# Varying a minibinder against an HTH asnC-type protein

The target was an HTH asnC-type domain-containing protein from the Bacteroidota/Chlorobiota group.

Target sequence: MKPLDEIDRKLLNVLQSNSRITIRELSEKLHLSTTPIHERIKKLEKNGFIKQYITLVDPKLFGKRLIAYVSVSLNKHTKEAIEEFEKEMDKMDEVMECYYISGNIDFLLKVYCTDMDDFHNFVTTKFSTIGNISQFVSSFVMTEVKVKHQFKL

Starting binder: MTELERIIEILEKLRGILEGYSPDDDSLFALDVIYNSYEVAKYHIVSYFRERGRKPEVLKYELKGGRIPLEDALSFVRRALEELRGEQ

Folding the sequences together gives this model.
Amino acid sequence: MKPLDEIDRKLLNVLQSNSRITIRELSEKLHLSTTPIHERIKKLEKNGFIKQYITLVDPKLFGKRLIAYVSVSLNKHTKEAIEEFEKEMDKMDEVMECYYISGNIDFLLKVYCTDMDDFHNFVTTKFSTIGNISQFVSSFVMTEVKVKHQFKL
Amino acid sequence: MTELERIIEILEKLRGILEGYSPDDDSLFALDVIYNSYEVAKYHIVSYFRERGRKPEVLKYELKGGRIPLEDALSFVRRALEELRGEQ
Repeated sequence: MKPLDEIDRKLLNVLQSNSRITIRELSEKLHLSTTPIHERIKKLEKNGFIKQYITLVDPKLFGKRLIAYVSVSLNKHTKEAIEEFEKEMDKMDEVMECYYISGNIDFLLKVYCTDMDDFHNFVTTKFSTIGNISQFVSSFVMTEVKVKHQFKL
Repeated sequence: MTELERIIEILEKLRGILEGYSPDDDSLFALDVIYNSYEVAKYHIVSYFRERGRKPEVLKYELKGGRIPLEDALSFVRRALEELRGEQ
């Protein structure tokens, strides 16, 4: 796989902030003709530098105003116990992210709910049924100080 | 709905959550919910007054530590509600 050049990096930087930008607009912005730009984007997709295109929606417009980061530790750390926990997390739509992490905590979850009442219901009806938990700590996002979905290349 | 009315509604829900617990509830989940109900209530009343260049009186009863007794959390939320209702 060939390394990225300067033009590829510029293309990726622009695409990360606006993936609906047209080839014509890219041509004007990068001072390149449209054919090489189109070919570079196709190559970036084929080689896996561009993994996918997604649309971000505003969760607040759908009532998902509460973000909780939940830290979980298990009593048993066998392969089977970890896999079972992972399967349970996969079933819960409220769990948007789940990471197996290093350190004293086993898993870090990102949970979306409408409010504290909804989170309480989620914990008491779904999460509390999981039996292998030794630690459970929630932290609520009060302010989104910085949320960035792109990185400069 | 006004910002004040919204905050009062939030705190009323937090009080309701706390009132559903017993002092004997010491599960990991109960302790976490109690702690966070208190912290969220404190955040909202403090933020409301701070935006107006003021400090809420209920902050005199601010609790410390990561484990908040149910009765203390309830008392704080009830006092915070009284203070917010006095702002109407």

All structures, and all verdicts on whether binding rose, fell or held, were computed rather than measured.

## 1. D32H

D32H, in the binder's second helix, was predicted to weaken binding severely. D32 had rested against target F136, V137 and S138, hydrogen-bonding to both the backbone and side chain of S138. The variant could not be placed reliably on the target, perhaps because a histidine ring cannot reproduce the carboxylate's bonding geometry.

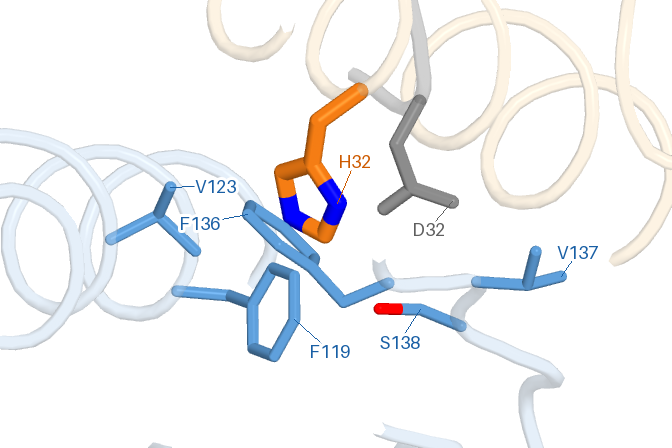
D32H near target F136, V137 and S138, with the old side chain gray, the new one orange and target residues blue. In every panel, a dashed line is a polar contact in that particular model; a bond that most other predictions lack is treated as absent in the text.

## 2. D32V

Valine at the same position, D32V, also caused a large predicted loss of binding. No dependable binding arrangement emerged. Valine's side chain forms no hydrogen bonds, suggesting that nonpolar contact with this target strand could not replace the bonds to S138.

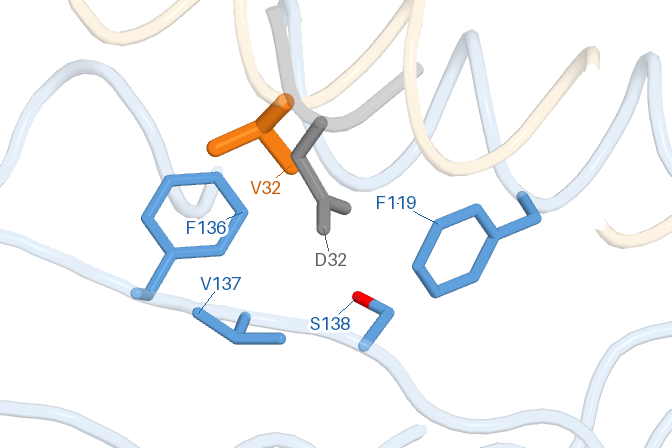
D32V beside target F119, F136, V137 and S138.

## 3. V40K

Farther along the second helix, V40K was expected to weaken binding greatly. V40 had touched target M142, whereas the lysine variant's placement was uncertain. Setting a charged group against methionine probably costs favorable interactions with water while offering little in return.

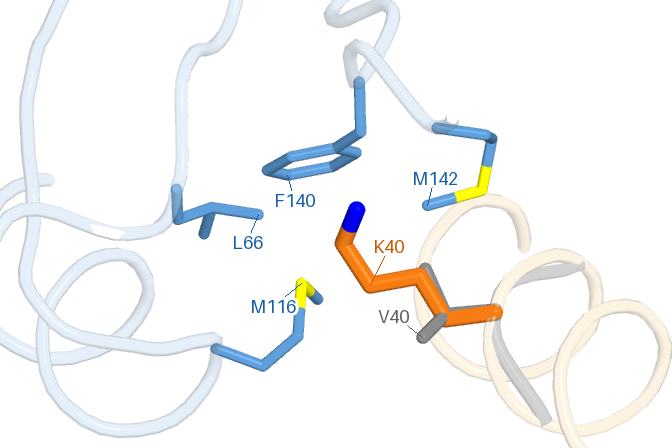
V40K, overlaid on the earlier design's pose, with target M116, F140 and M142.

## 4. L14A

In the first helix, L14A sharply weakened predicted binding. L14 had leaned on target M116, and the shortened variant gave no trustworthy complex. Alanine's single methyl group was probably too small to cover the methionine.

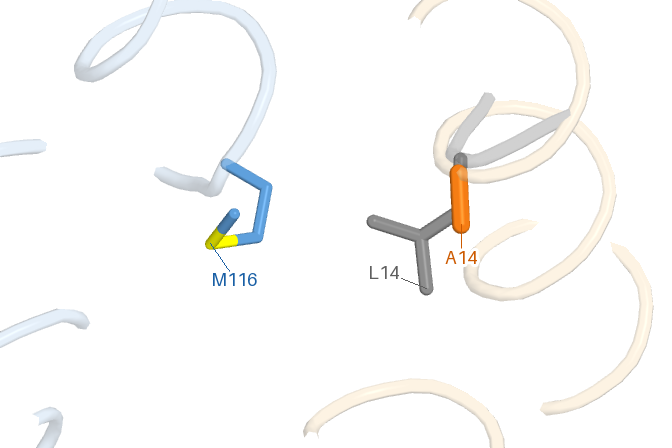
L14A, superimposed on the earlier design's pose, beside target M116.

## 5. L28I

The second-helix mutation L28I was predicted to strengthen binding, and this variant became the working design. Leucine had contacted target S134 and Q135. Isoleucine kept Q135 but exchanged S134 for I133 and F136. Branching closer to the backbone may have directed its hydrocarbon toward these more hydrophobic partners.

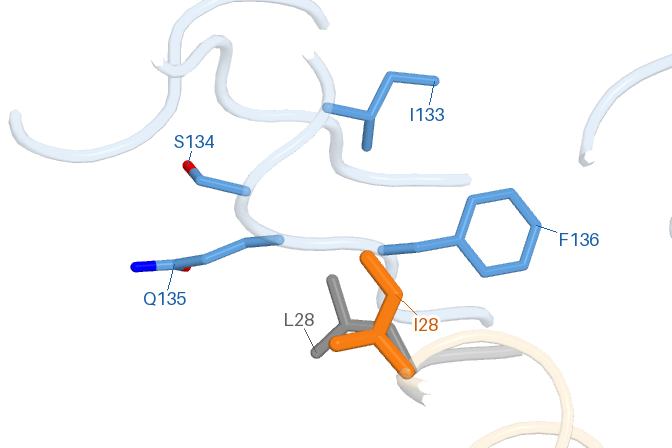
L28I with target I133, S134, Q135 and F136.

## 6. F29L

Next door, F29L made modelled binding much weaker. The phenylalanine had nestled among target V123, F127, S128, I133 and F136, spanning helix, loop and strand. With leucine, the binder's position was unresolved. This broad, mostly nonpolar patch may need the larger, flat surface of an aromatic ring.

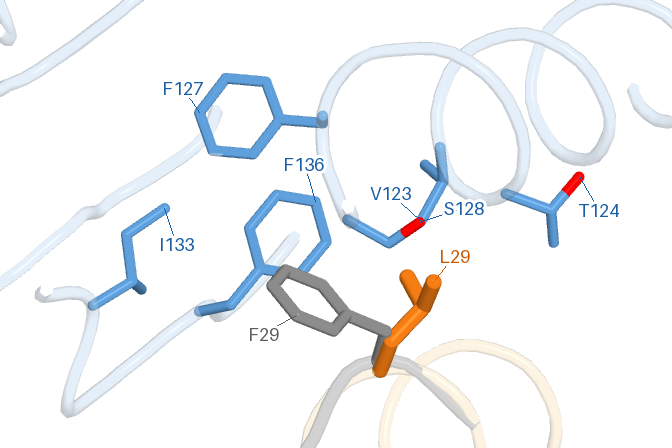
F29L, laid onto the earlier design's pose, among target V123, F127, S128, I133 and F136.

## 7. D32S

D32S was predicted to weaken binding drastically. Aspartate's hydrogen bonds to target S138 had persisted in the working design, but the serine variant yielded no credible placement. Polarity alone thus seemed insufficient, as serine lacks aspartate's reach, charge and paired oxygens.

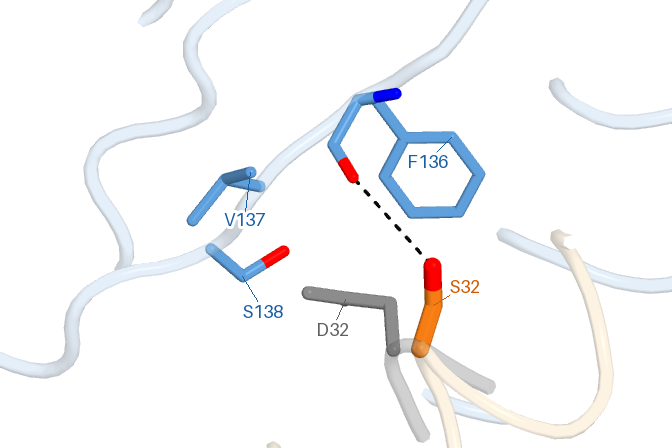
D32S alongside target F136, V137 and S138.

## 8. Y35R

Y35R, in the second helix, strengthened predicted binding and was carried forward. Tyrosine had made no lasting target contact, whereas arginine hydrogen-bonded to the backbone of target S138. Binder N36 switched its hydrogen bond from that backbone to the serine's side chain and lost its packing there, while binder I10 gained contact with target M116. A long, flexible donor plausibly suited the strand's available backbone oxygen.

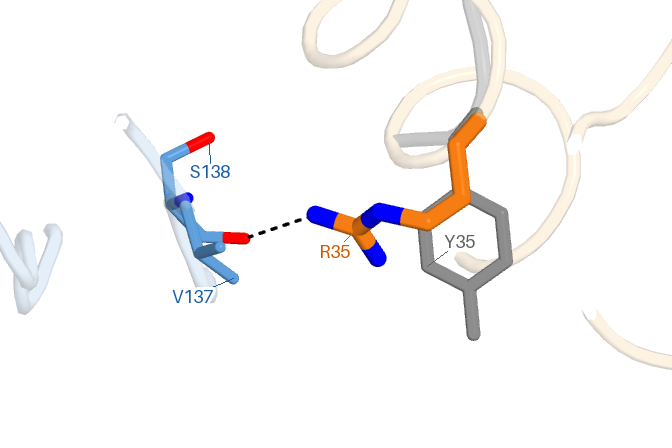
Y35R next to target V137 and S138.

## 9. V33H

Also in the second helix, V33H was expected to weaken binding. Valine had only grazed target H120, while histidine pressed against it and formed a hydrogen bond. Binder Y43 also gained a hydrogen bond to target T143. However, binder I10 and I17 lost contact with target M116, and binder K13 lost its salt bridge to target D115. Accommodating the polar ring may have cost the first helix more than the new bonds repaid.

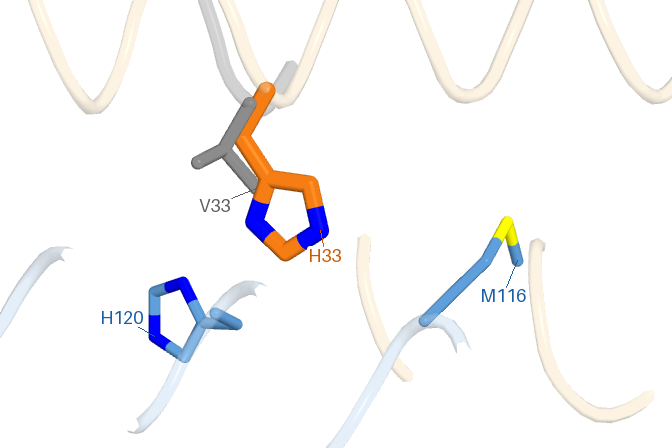
V33H with target M116 and H120.

## 10. I10A

Trimming a first-helix side chain with I10A weakened computed binding. Isoleucine had reached target M116, but alanine had no consistent target partner. A new hydrogen bond from binder Y43 to target T143 apparently did not offset the lost hydrophobic cover.

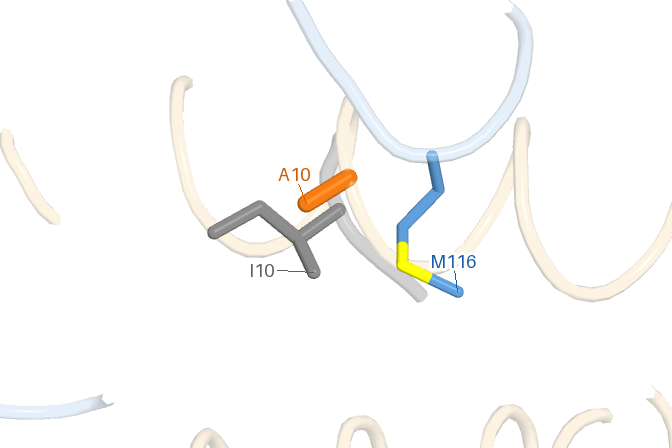
I10A near target M116.

## 11. L14V

L14V left predicted binding essentially unchanged, and the working design kept leucine. Valine preserved the contact with target M116, which binder V40 now touched too. Compared with alanine, a branched hydrophobic side chain seemed to supply enough bulk even when shorter than leucine.

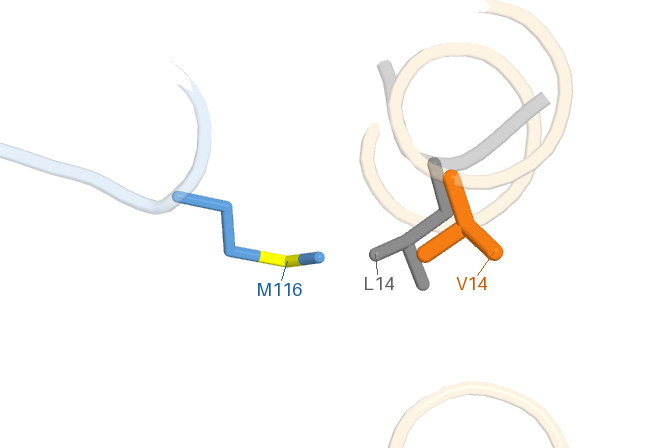
L14V beside target M116.

## 12. V40S

A steep fall in predicted binding followed V40S. In the working design, V40 lay against target F140, while the serine variant had no reliable fit. Since small serine and long lysine both fared poorly, the likely requirement was nonpolar character.

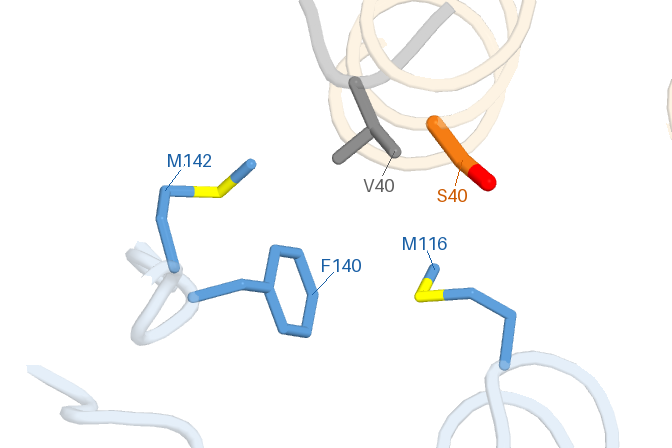
V40S with target M116, F140 and M142.

## 13. Y21N

Y21N, in the loop between the binder's first two helices, was predicted to weaken binding. Tyrosine had both rested on target H120 and hydrogen-bonded to it. Asparagine merely brushed that histidine, presumably lacking the reach, and closer contact between binder V33 and target H120 did not compensate.

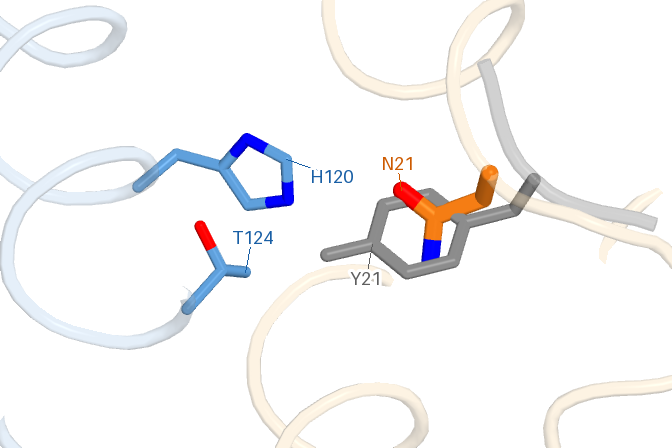
Y21N near target H120 and T124.

## 14. N36A

In the second helix, N36A was expected to strengthen binding and joined the working design. Asparagine's hydrogen bond to target S138 gave way to alanine contact with target F140. Binder K13 and V33 gained contacts with target D117 and H120, respectively, while binder I10 left target M116. With binder D32 and R35 already bonding to the serine, a small nonpolar group facing phenylalanine may have been worth more than another polar one.

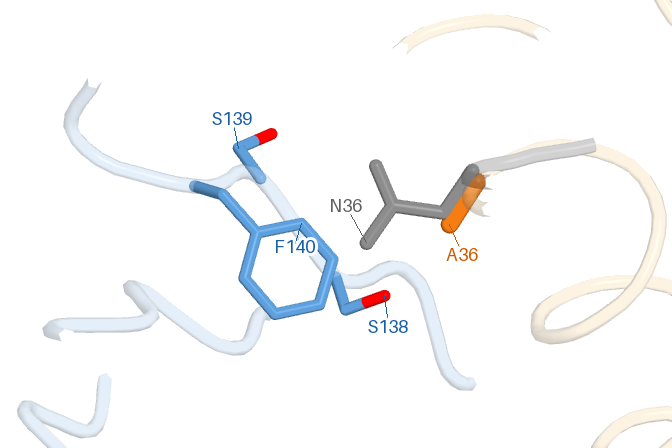
N36A alongside target S138, S139 and F140.

## 15. R35V

Predicted binding weakened with R35V. Arginine's hydrogen bond to the target S138 backbone disappeared, and valine, like the original tyrosine, made no persistent target contact. This supported the inference that arginine helped by reaching the strand.

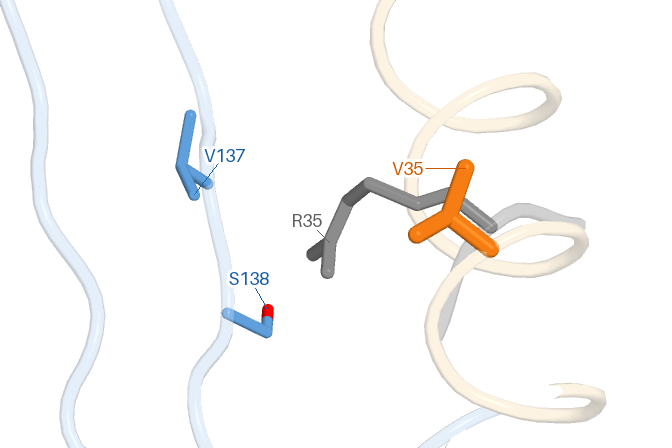
R35V beside target V137 and S138.

## 16. I17R

The first-helix mutation I17R was computed to weaken binding. Isoleucine had contacted target M116 and H120. Arginine kept H120 and added a salt bridge to target D117 and a hydrogen bond to target N121, but gave up M116. Binder Y21 also lost its packing and hydrogen bond with H120, and binder K13 lost contact with D117. These losses probably outweighed the new polar pairings.

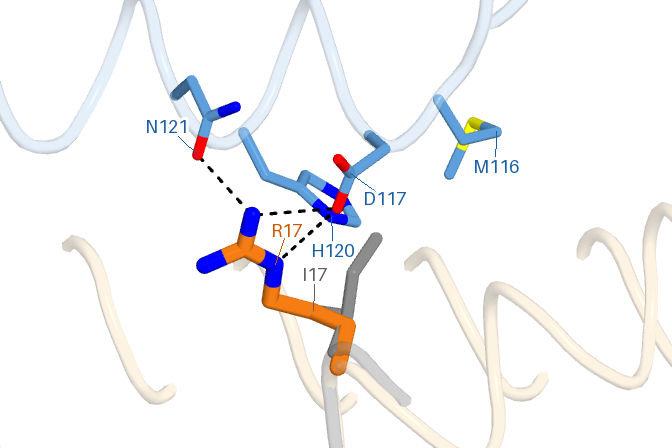
I17R among target M116, D117, H120 and N121.

## 17. V33F

V33F was predicted to strengthen binding and was retained. Valine had touched only target H120, whereas phenylalanine reached target M116 as well. Binder I17 shifted from M116 to target D117, and binder V40 gained M116. Binder K13 and Y21 lost packing against D117 and H120, respectively, though Y21 kept its hydrogen bond. The contrast with histidine, tested in an earlier working design, suggested that added bulk helped when it was hydrophobic.

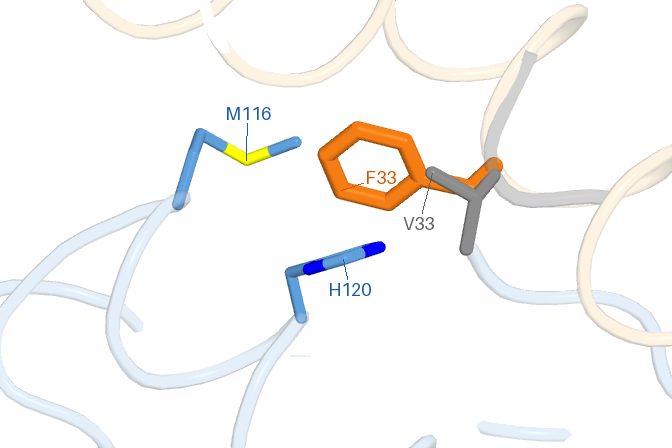
V33F next to target M116 and H120.

## 18. L14I

With L14I, predicted binding stayed about level, so leucine remained. Isoleucine maintained the contact with target M116. Binder K13 regained target D117, and binder V40 traded M116 for target M142. As with valine, the exact branching seemed to matter little.

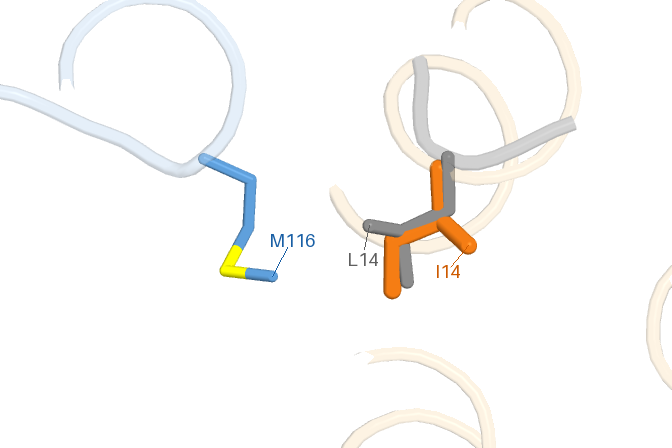
L14I with target M116.

## What the predictions favor

The best design combined L28I, V33F, Y35R and N36A. It was predicted to bind far more strongly than the starting binder, with a confidently modelled interface.

Final binder: MTELERIIEILEKLRGILEGYSPDDDSIFALDFIRASYEVAKYHIVSYFRERGRKPEVLKYELKGGRIPLEDALSFVRRALEELRGEQ

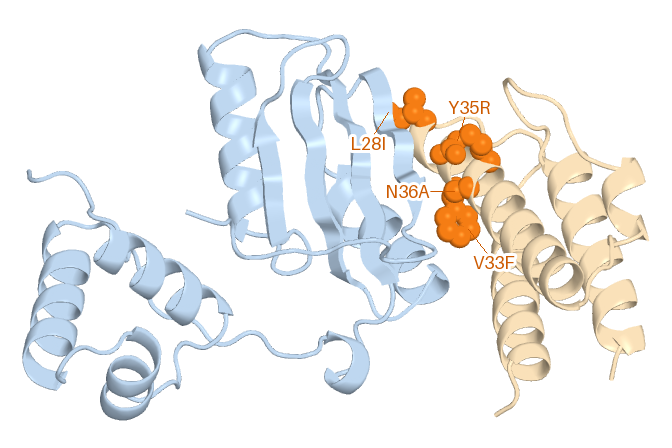
The final complex, with the target pale blue, the binder pale orange and side chains that differ from the start as orange spheres.

Along the target strand, the predictions favor binder D32 and R35 as hydrogen-bond partners for target S138, surrounded by nonpolar contacts. Binder I28 meets target I133 and F136, aromatic binder F29 covers the patch around target V123 and F127, and the binder's small A36 and hydrophobic V40 face target F140.

At the target helix bearing M116 and H120, they favor phenylalanine at binder position 33, isoleucine at 17 and a hydrogen-bonding tyrosine at 21. Position 14 accepts leucine, isoleucine or valine. Isoleucine was preferred to alanine at 10, although its target contact did not persist in the final model.

The predictions argue most strongly against replacing binder D32, reducing F29 to leucine or L14 to alanine, and making position 40 polar or charged. They also discourage adding polar bonds at the expense of neighboring contacts, as happened with histidine at 33 and arginine at 17.